A tryptophan on a strand of the target, a bacterial methyltransferase, is the landmark of a site built from strands, helices and loops. The binder is a nanobody, with residues numbered sequentially along each chain. All structures and binding effects here are predicted by computation, and none is measured.

Target sequence: MTDRSNGYEAIADRYVAARSAIGSDVVRDWAATLPAGAAIVDIGCGSGWPVATTLTAAGHRVAGIDPSPTLLAAFRRALPHADAACEAVEDSRFFDRRFDAAVAIGLLFLLPETAQATLIARVGQVLKPGGRFLFGAPRIACTWRDTLTGRTSRSLGETAYRGLLADAGLHLSANYRDNGGNDYGMAVAGQGGDAYDRTVS

Starting nanobody, the first working design: QVQLQESGGGLVQPGGSLRLSCAASGFTIRDFVMSWVRQAPGEGREWVSSITASRGVTYYADSVKGRFTIARDNVKNTLYLLMDSLKSDDTAVYYCARELTIALRISSWGQGTQVTVSS

Backbone model:
């Protein structure tokens, strides 16, 4: 059986113990910009704390995707009424739904570049017109060793993410930084179905 | 503005003990995962120990379990590594490191303090 969790299942308990509430202010402030009761997919949701629990406390409906059985069990305990899928994001059907918003915090940089591009394309497919995508990654391209798993993580950098987002029909419209020094990008999906029709006839 | 200053290294005989200190400024150590990392001559950097944000759960590399203790003083904003039963294999420069909690990425390093275990 191949580990699809990027090494996080093996150290799930250590990850839960290491996580603090850093970043929850960014998530809360961002969530306030969403329509009331927005449907949100949390991609790489982990234990649900603090991201999914913050979104739920803001009145939104969160569905979680994580390949780690241990982390997702914690998610289900924390948010017993939320939809949850224990699967790699690469394999996910995203509940066969479209969403008002998506978040990917603590995930993108765990994935190889091609998988990051695929994830961003999938987000573009599952967001409703005008939908919002909040993601965490350093703004400067870099690599580092994950201190819990020992695996290599990488940020592609803002220029590359802007290109990948644009290819997916999303445009990077804001950046945030939390008090722990983590960077976030916020992208918005195109409205689709604009009155302008491309002249084909 | 973020600074980490290690001290307490030195020469010690096998079986001896040392306490390393890391004075932190420009941030509150309780808010971050803090780690000790060492680098032996001619080798890459090796993770030694970590203490988590807030609750302070501790972790150790297998090579140091039972011999080393990581601790912090949140009032003095200082990280410690208590090293007992030192072996020649523990000879290294020891660095204090601050980690980002979401990225699990070392974001800042100290200058290091030399520990030499020699008879």
């Amino acid at each position: 059986m191949t580990d699809r969790s990027n090494g996080y299942e093996a150290i799930a308990d250590r990850y839960v113990a290491a996580r603090s509430a850093i970043g929850s202010d960014v998530v809360r402030d961002w969530a306030a910009t969403l329509p009331a009761g927005a449907a949100i997919v949390d991609i790489g949701c982990g234990s649900g704390w603090p991201v999914a629990t913050t979104l739920t406390a803001a009145g939104h409906r969160v569905a979680g995707i994580d390949p780690s059985p241990t982390l997702l069990a914690a998610f289900r305990r924390a948010l017993p009424h939320a939809d949850a899928a224990c699967e790699a994001v690469e394999d996910s059907r995203f509940f066969d739904r479209r969403f008002d918003a998506a978040v990917a915090i603590g995930l993108l940089f765990l994935l190889p570049e091609t998988a990051q591009a695929t994830l961003i394309a999938r987000v573009g497919q599952v967001l409703k017109p005008g939908g919002r995508f909040l993601f965490g990654a350093p703004r400067i391209a870099c690599t580092w060793r994950d201190t819990l798993t020992g695996r290599t993580s990488r940020s592609l950098g803002e220029t590359a993410y802007r290109g990948l987002l644009a290819d997916a029909g999303l445009h990077l419209s804001a950046n945030y930084r939390d008090n722990g020094g983590n960077d976030y990008g916020m992208a918005v999906a195109g409205q689709g179905g604009d009155a302008y029709d491309r002249t084909v006839s | 503005q973020v600074q980490l200053q290690e001290s307490g290294g030195g020469l010690v005989q096998p079986g001896g003990s040392l306490r390393l200190s890391c004075a932190a400024s420009g941030f509150t150590i309780r808010d971050f995962v803090m780690s000790w990392v060492r680098q032996a001559p001619g080798e890459g950097r090796e993770w030694v120990s970590s203490i988590t944000a807030s609750r302070g759960v501790t972790y150790y590399a297998d090579s140091v379990k039972g011999r080393f203790t990581i601790a912090r003083d949140n009032v003095k904003n200082t990280l410690y590594l208590l090293m007992d039963s030192l072996k020649s294999d523990d000879t290294a420069v020891y660095y204090c490191a601050r980690e980002l909690t979401i990225a699990l990425r070392i974001s800042s390093w100290g200058q290091g303090t030399q520990v030499t275990v020699s008879s």

Binder Tyr59, in CDR2, rests against target Arg14. Is Y59W a predicted upgrade or downgrade for binding? Neither; it is a sideways move, and Tyr59 stays. The larger ring also reaches target Leu148, to no evident benefit.

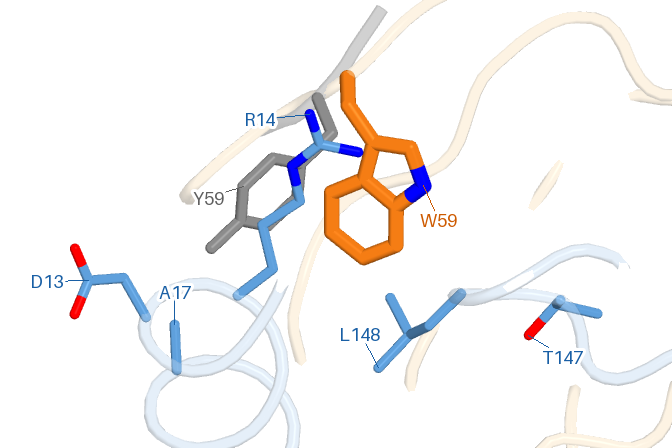
Y59W near target Arg14 and Leu148, with the old side chain gray, the new one orange and target residues blue. The close-ups each come from a single predicted structure, whose polar contacts are dashed; some don't hold up in repeat predictions, and the text doesn't count them.

In CDR3, binder Glu99 hydrogen-bonds to target Thr147, while Thr101 grazes target Ala18, Arg19, Ser20 and Ile22. Which way does predicted binding move with E99Y/T101A? Downward, so the pair is dropped. No reliable pose emerges. Losing the glutamate's bond may matter, but this trial cannot separate the replacements.

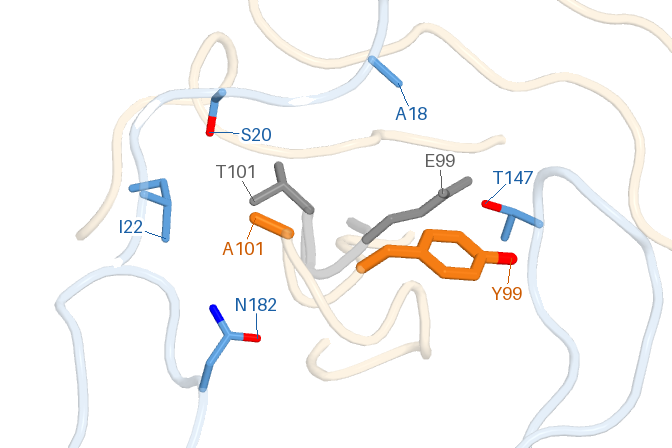
E99Y/T101A with target Ala18, Ser20, Ile22 and Thr147.

Binder Leu104, in CDR3, lies against target Tyr8, Asp146 and Leu148 and pairs its backbone with that of Thr147. Verdict on L104D? Detrimental, in the prediction, and leucine stays. The complex cannot be modelled with confidence. A short carboxylate held near target Asp146 may be unfavorable.

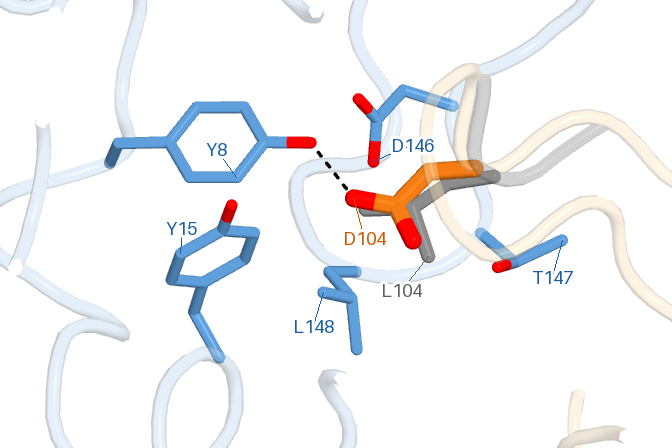
L104D with target Tyr8, Asp146, Thr147 and Leu148.

Binder Asp31, in CDR1, brushes target Ser20 and Ile22, and Leu100, in CDR3, touches target Gly181. How would a binder carrying D31E/L100N fare? Likely better, and it becomes the working design. Glu31 makes a backbone hydrogen bond to target Ser20, and Asn100 bonds to target Asn182. Binder Phe32 and Val33 also gain contact with target Ile22 and Ala18, respectively. An amide may suit this polar patch better than leucine, though neither replacement can be credited alone.

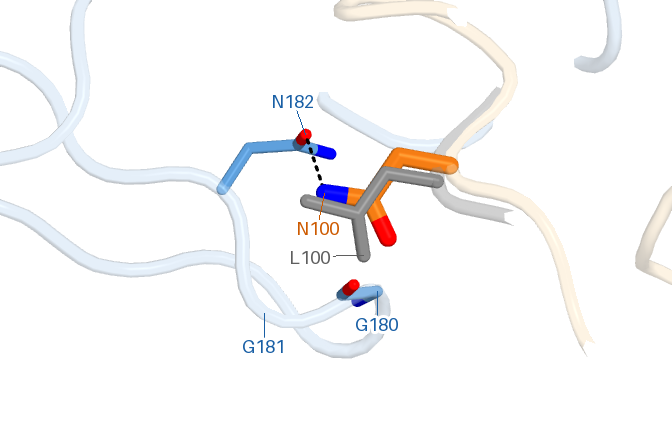
L100N with target Gly180, Gly181 and Asn182.

Binder Asn100 bonds to target Asn182, and nearby Ile102 nestles against target Arg19, Ile105 and Asn182. Does N100G/I102M strengthen, weaken or preserve binding? It weakens it greatly, by this computed estimate, and is discarded. There is no dependable pose to inspect. Glycine may loosen the loop while removing the amide, and methionine may fit less snugly than branched isoleucine.

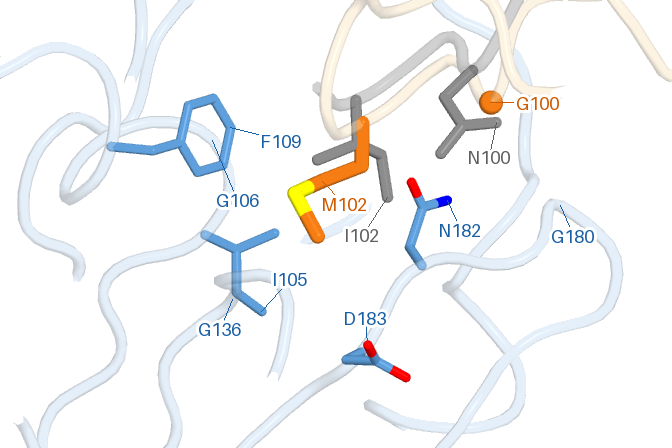
N100G/I102M with target Ile105, Gly180 and Asn182.

Binder Arg105, in CDR3, leans on target Trp144. Does R105K reduce predicted affinity? No, it leaves it about as is, and arginine stays. Lysine meets the same ring, suggesting that either long, positive side chain serves.

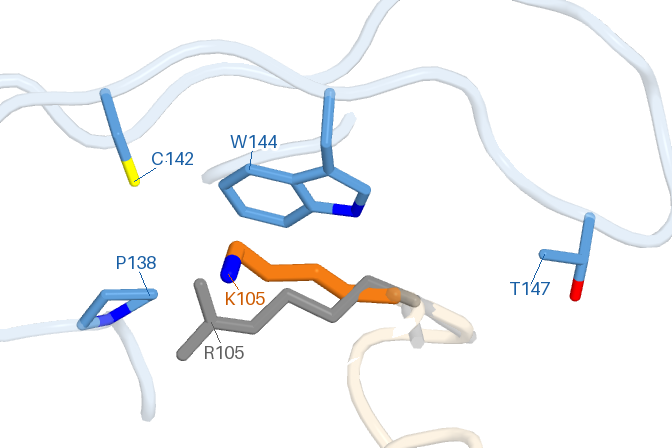
R105K with target Pro138, Cys142 and Trp144.

Binder Ala103, in CDR3, touches target Phe109 and Trp144, with a backbone hydrogen bond to the latter. Is A103Y an upgrade or a downgrade? A predicted upgrade, and it is carried forward. Tyrosine keeps those contacts, reaches target Ala137, Pro138 and Asn182, and hydrogen-bonds to the backbone of Asp183. Its ring probably fills space that alanine leaves empty, with the hydroxyl finding a polar partner.

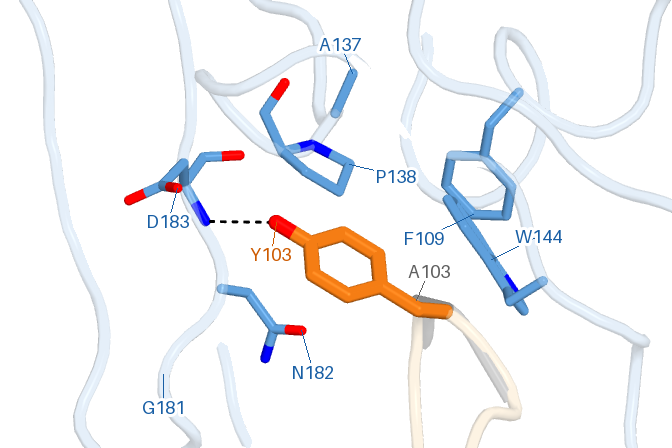
A103Y with target Phe109, Pro138, Trp144 and Asp183.

Binder Ser54, in CDR2, has no lasting contact with the target. In which direction does S54N shift predicted binding? Neither way, so serine remains. Asparagine only skims target Arg19 and Ser20, probably too lightly to matter.

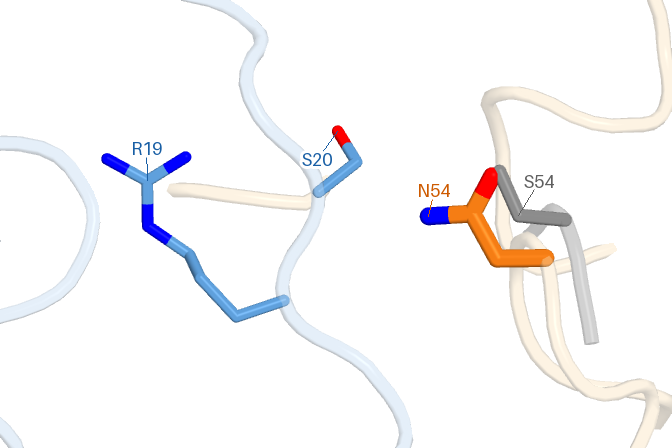
S54N with target Arg19 and Ser20.

Binder Leu104 now touches target Tyr15 as well as Tyr8, Asp146 and Leu148. What is the verdict on L104Y? Neutral, as modelled, and it is not adopted. Tyrosine keeps target Tyr15, Leu148 and the backbone pairing with Thr147 but gives up Tyr8 and Asp146. The pairing may matter more than the exact packing.

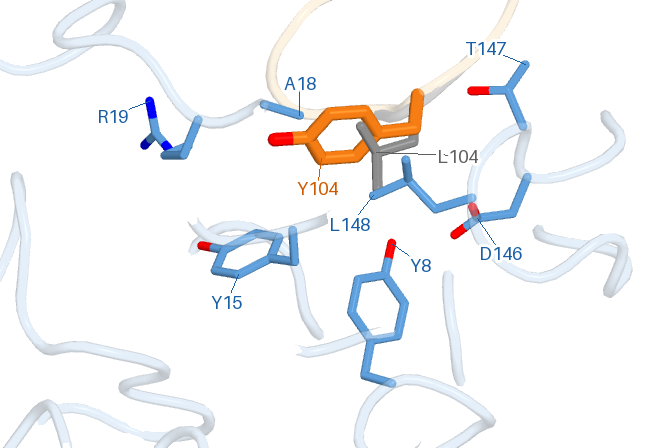
L104Y with target Tyr8, Tyr15, Thr147 and Leu148.

Binder Ala53, in CDR2, scarcely reaches target Ser20. Were the binder to carry A53P, how would it compare with the working design? Likely better, and the replacement is kept. Proline settles against target Ala18 and Ser20. Its ring plausibly adds close packing while steadying the loop.

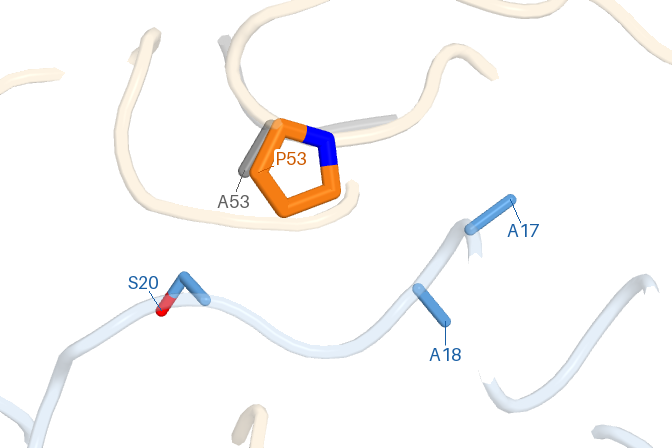
A53P with target Ala17, Ala18 and Ser20.

Binder Asn100 now hydrogen-bonds to target Asn182 and the backbone of Gly180. What is the best estimate for N100V: stronger, weaker or preserved binding? Weaker, by prediction, so asparagine stays. Valine hardly meets either residue, and its side chain cannot hydrogen-bond, which probably explains the loss.

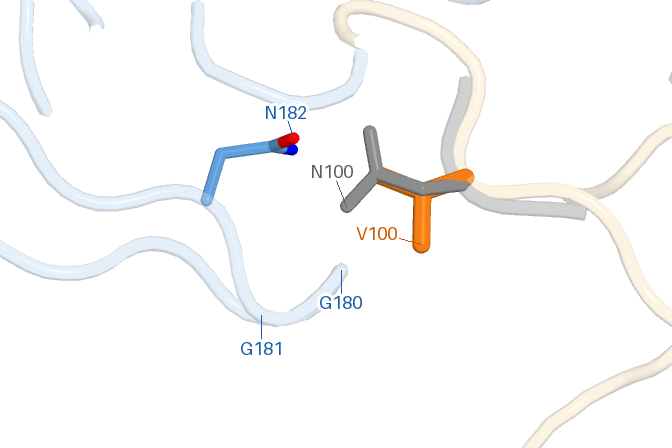
N100V with target Gly180, Gly181 and Asn182.

Binder Leu104 still sits among target Tyr8, Tyr15, Asp146 and Leu148. Does L104E reduce expected affinity? No, it stays about level, and leucine is retained. Glutamate loses the target tyrosines but keeps Asp146, Leu148 and the Thr147 backbone pairing. Its extra length may place the charge better than aspartate does, although that earlier trial uses a different working design.

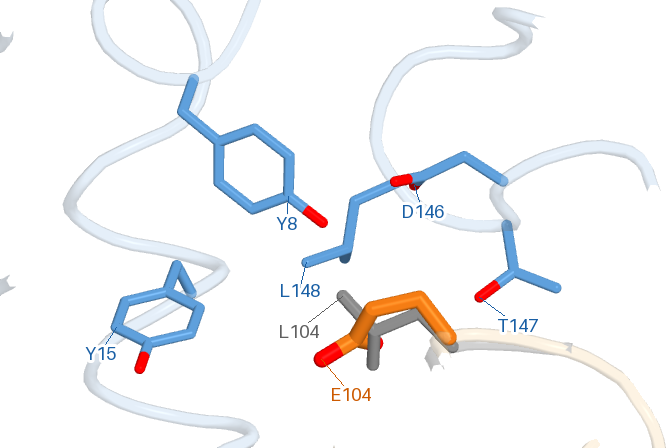
L104E with target Tyr15, Asp146, Thr147 and Leu148.

Binder Tyr59 contacts target Arg14, and binder Glu99 bonds to target Thr147. Which way does Y59D/E99H move predicted binding? Downward, and both are set aside. Asp59 forms a salt bridge with target Arg14, and His99 still bonds to Thr147. However, binder Glu31 and Pro53 lose their hold on target Ser20, and binder Asn100 trades its bond to target Asn182 for one to the Gly181 backbone. These shifts may outweigh the salt bridge, and either replacement could be responsible.

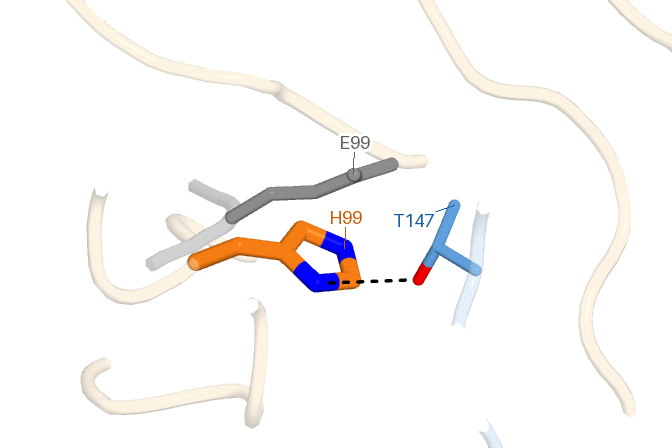
E99H with target Thr147.

Binder Asn100 retains its bonds to target Gly180 and Asn182 in the working design. Verdict on N100Y? Predicted to be detrimental, so it is dropped. Tyrosine lies against target Gly181 without those bonds. Binder Thr101 and Ile102 gain packing, but apparently too little to make up for the amide.

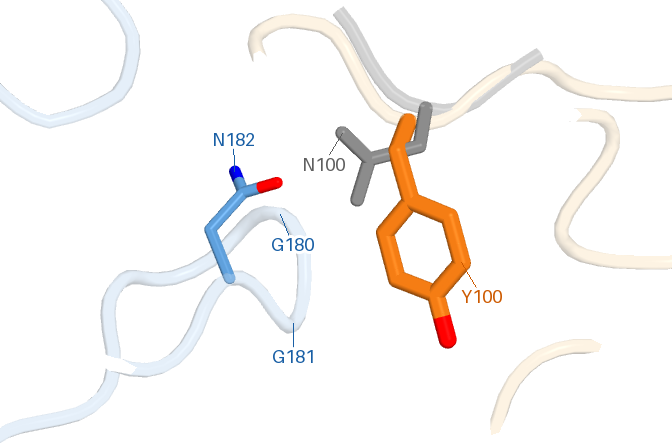
N100Y with target Gly180, Gly181 and Asn182.

Binder Ile102 touches target Arg19, Ile105 and Asn182, while binder Tyr103 occupies the space by target Phe109, Pro138 and Trp144. How would I102F/Y103P fare against the working design? Likely far worse, and it is not kept. Phe102 leaves target Arg19 and gains Gly106 and Tyr184. Pro103 touches only target Phe109 and Trp144, losing the hydrogen bonds to Trp144 and Asp183. Proline's lack of a backbone NH and a hydroxyl is a plausible cause, though phenylalanine's bulk may contribute.

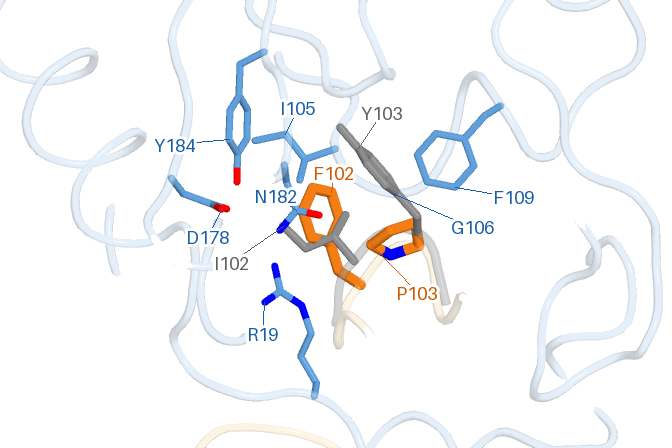
I102F/Y103P with target Arg19, Ile105, Phe109 and Tyr184.

Binder Thr52, in CDR2, rests on target Ala17 and Ala18. Is T52Y expected to strengthen, weaken or preserve binding? It preserves it, by this estimate, and threonine stays. Tyrosine adds packing and a hydrogen bond with target Arg14, so the contacts do not explain the absence of a gain.

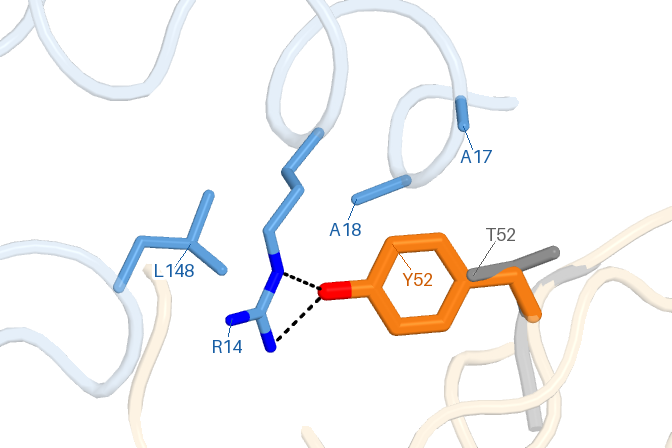
T52Y with target Arg14, Ala17 and Ala18.

Binder Thr52 covers those same alanines, and binder Leu104 meets target Tyr8, Tyr15, Asp146 and Leu148. Does T52S/L104S reduce predicted affinity? No, it leaves it much as is, and the working design stands. Ser52 keeps target Ala17, which binder Val57 now also touches. Ser104 hydrogen-bonds to target Tyr8 and keeps Leu148 and the Thr147 backbone pairing, suggesting that a large side chain is dispensable here.

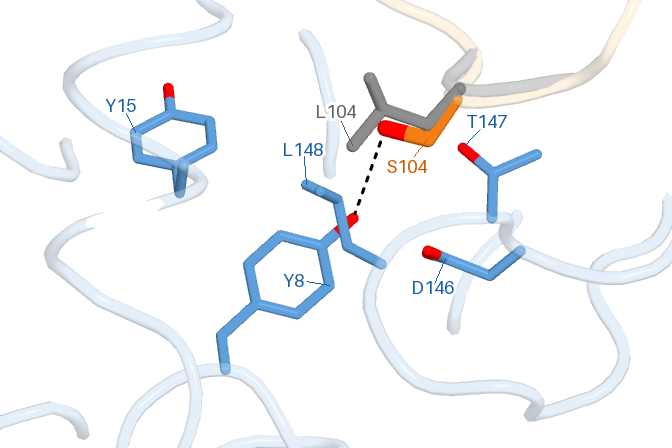
L104S with target Tyr8, Thr147 and Leu148.

Binder Thr101 makes only glancing contact with target Ala18, Arg19, Ser20 and Ile22. Is T101R an upgrade or a downgrade? A large predicted downgrade, so threonine remains. Arginine lies against target Ala18 and Leu148, contacts that do not account for the drop. A long, charged side chain may be hard to accommodate between CDR3 and the target.

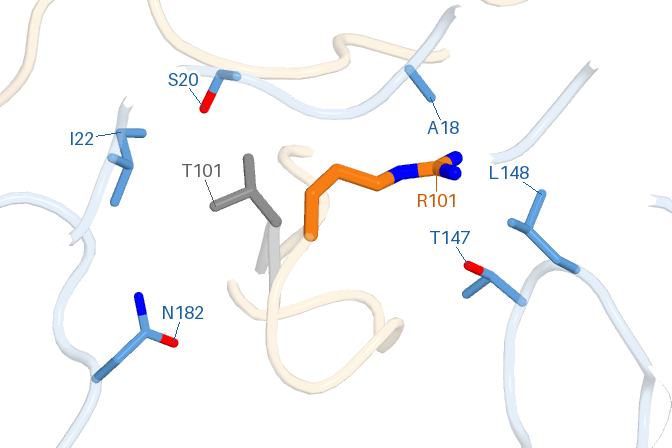
T101R with target Ala18, Ser20, Ile22 and Leu148.

The best design overall carries D31E/A53P/L100N/A103Y. It is predicted to bind far better than the start, with moderate confidence in its modelled interface.

Final sequence: QVQLQESGGGLVQPGGSLRLSCAASGFTIREFVMSWVRQAPGEGREWVSSITPSRGVTYYADSVKGRFTIARDNVKNTLYLLMDSLKSDDTAVYYCARENTIYLRISSWGQGTQVTVSS

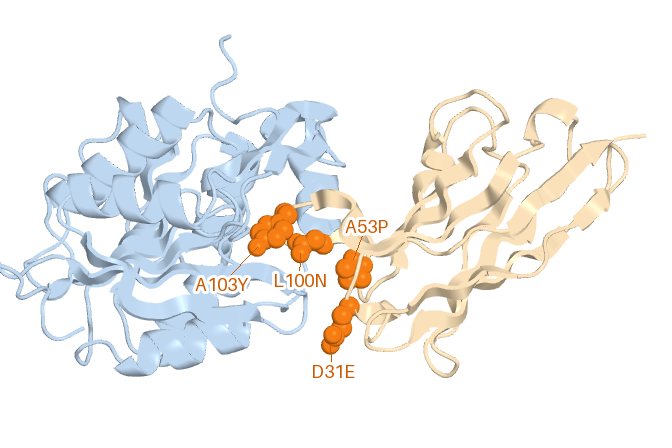
The final complex, with the target pale blue, the binder pale orange and side chains that differ from the start as orange spheres.

The predictions favor an interface carried by the binder's CDR3. Tyrosine at 103 packs beside target Phe109, Pro138 and Trp144 and bonds to Asp183, while a compact amide at 100 bonds to target Gly180 and Asn182. Binder Glu99 and Ile102 seem worth keeping, although each is replaced only alongside another residue. Outside CDR3, the predictions favor proline at 53 against target Ala18 and Ser20, and binder Glu31 may help, though its effect is never isolated.

Binder position 104 accepts varied side chains that preserve its backbone pairing with target Thr147, and the single replacements at binder positions 52, 54, 59 and 105 make little difference. In the binder, the predictions argue against arginine at 101, valine or tyrosine at 100 and, at least in the starting design, aspartate at 104. They also disfavor E99Y/T101A and Y59D/E99H and, more strongly, N100G/I102M and I102F/Y103P.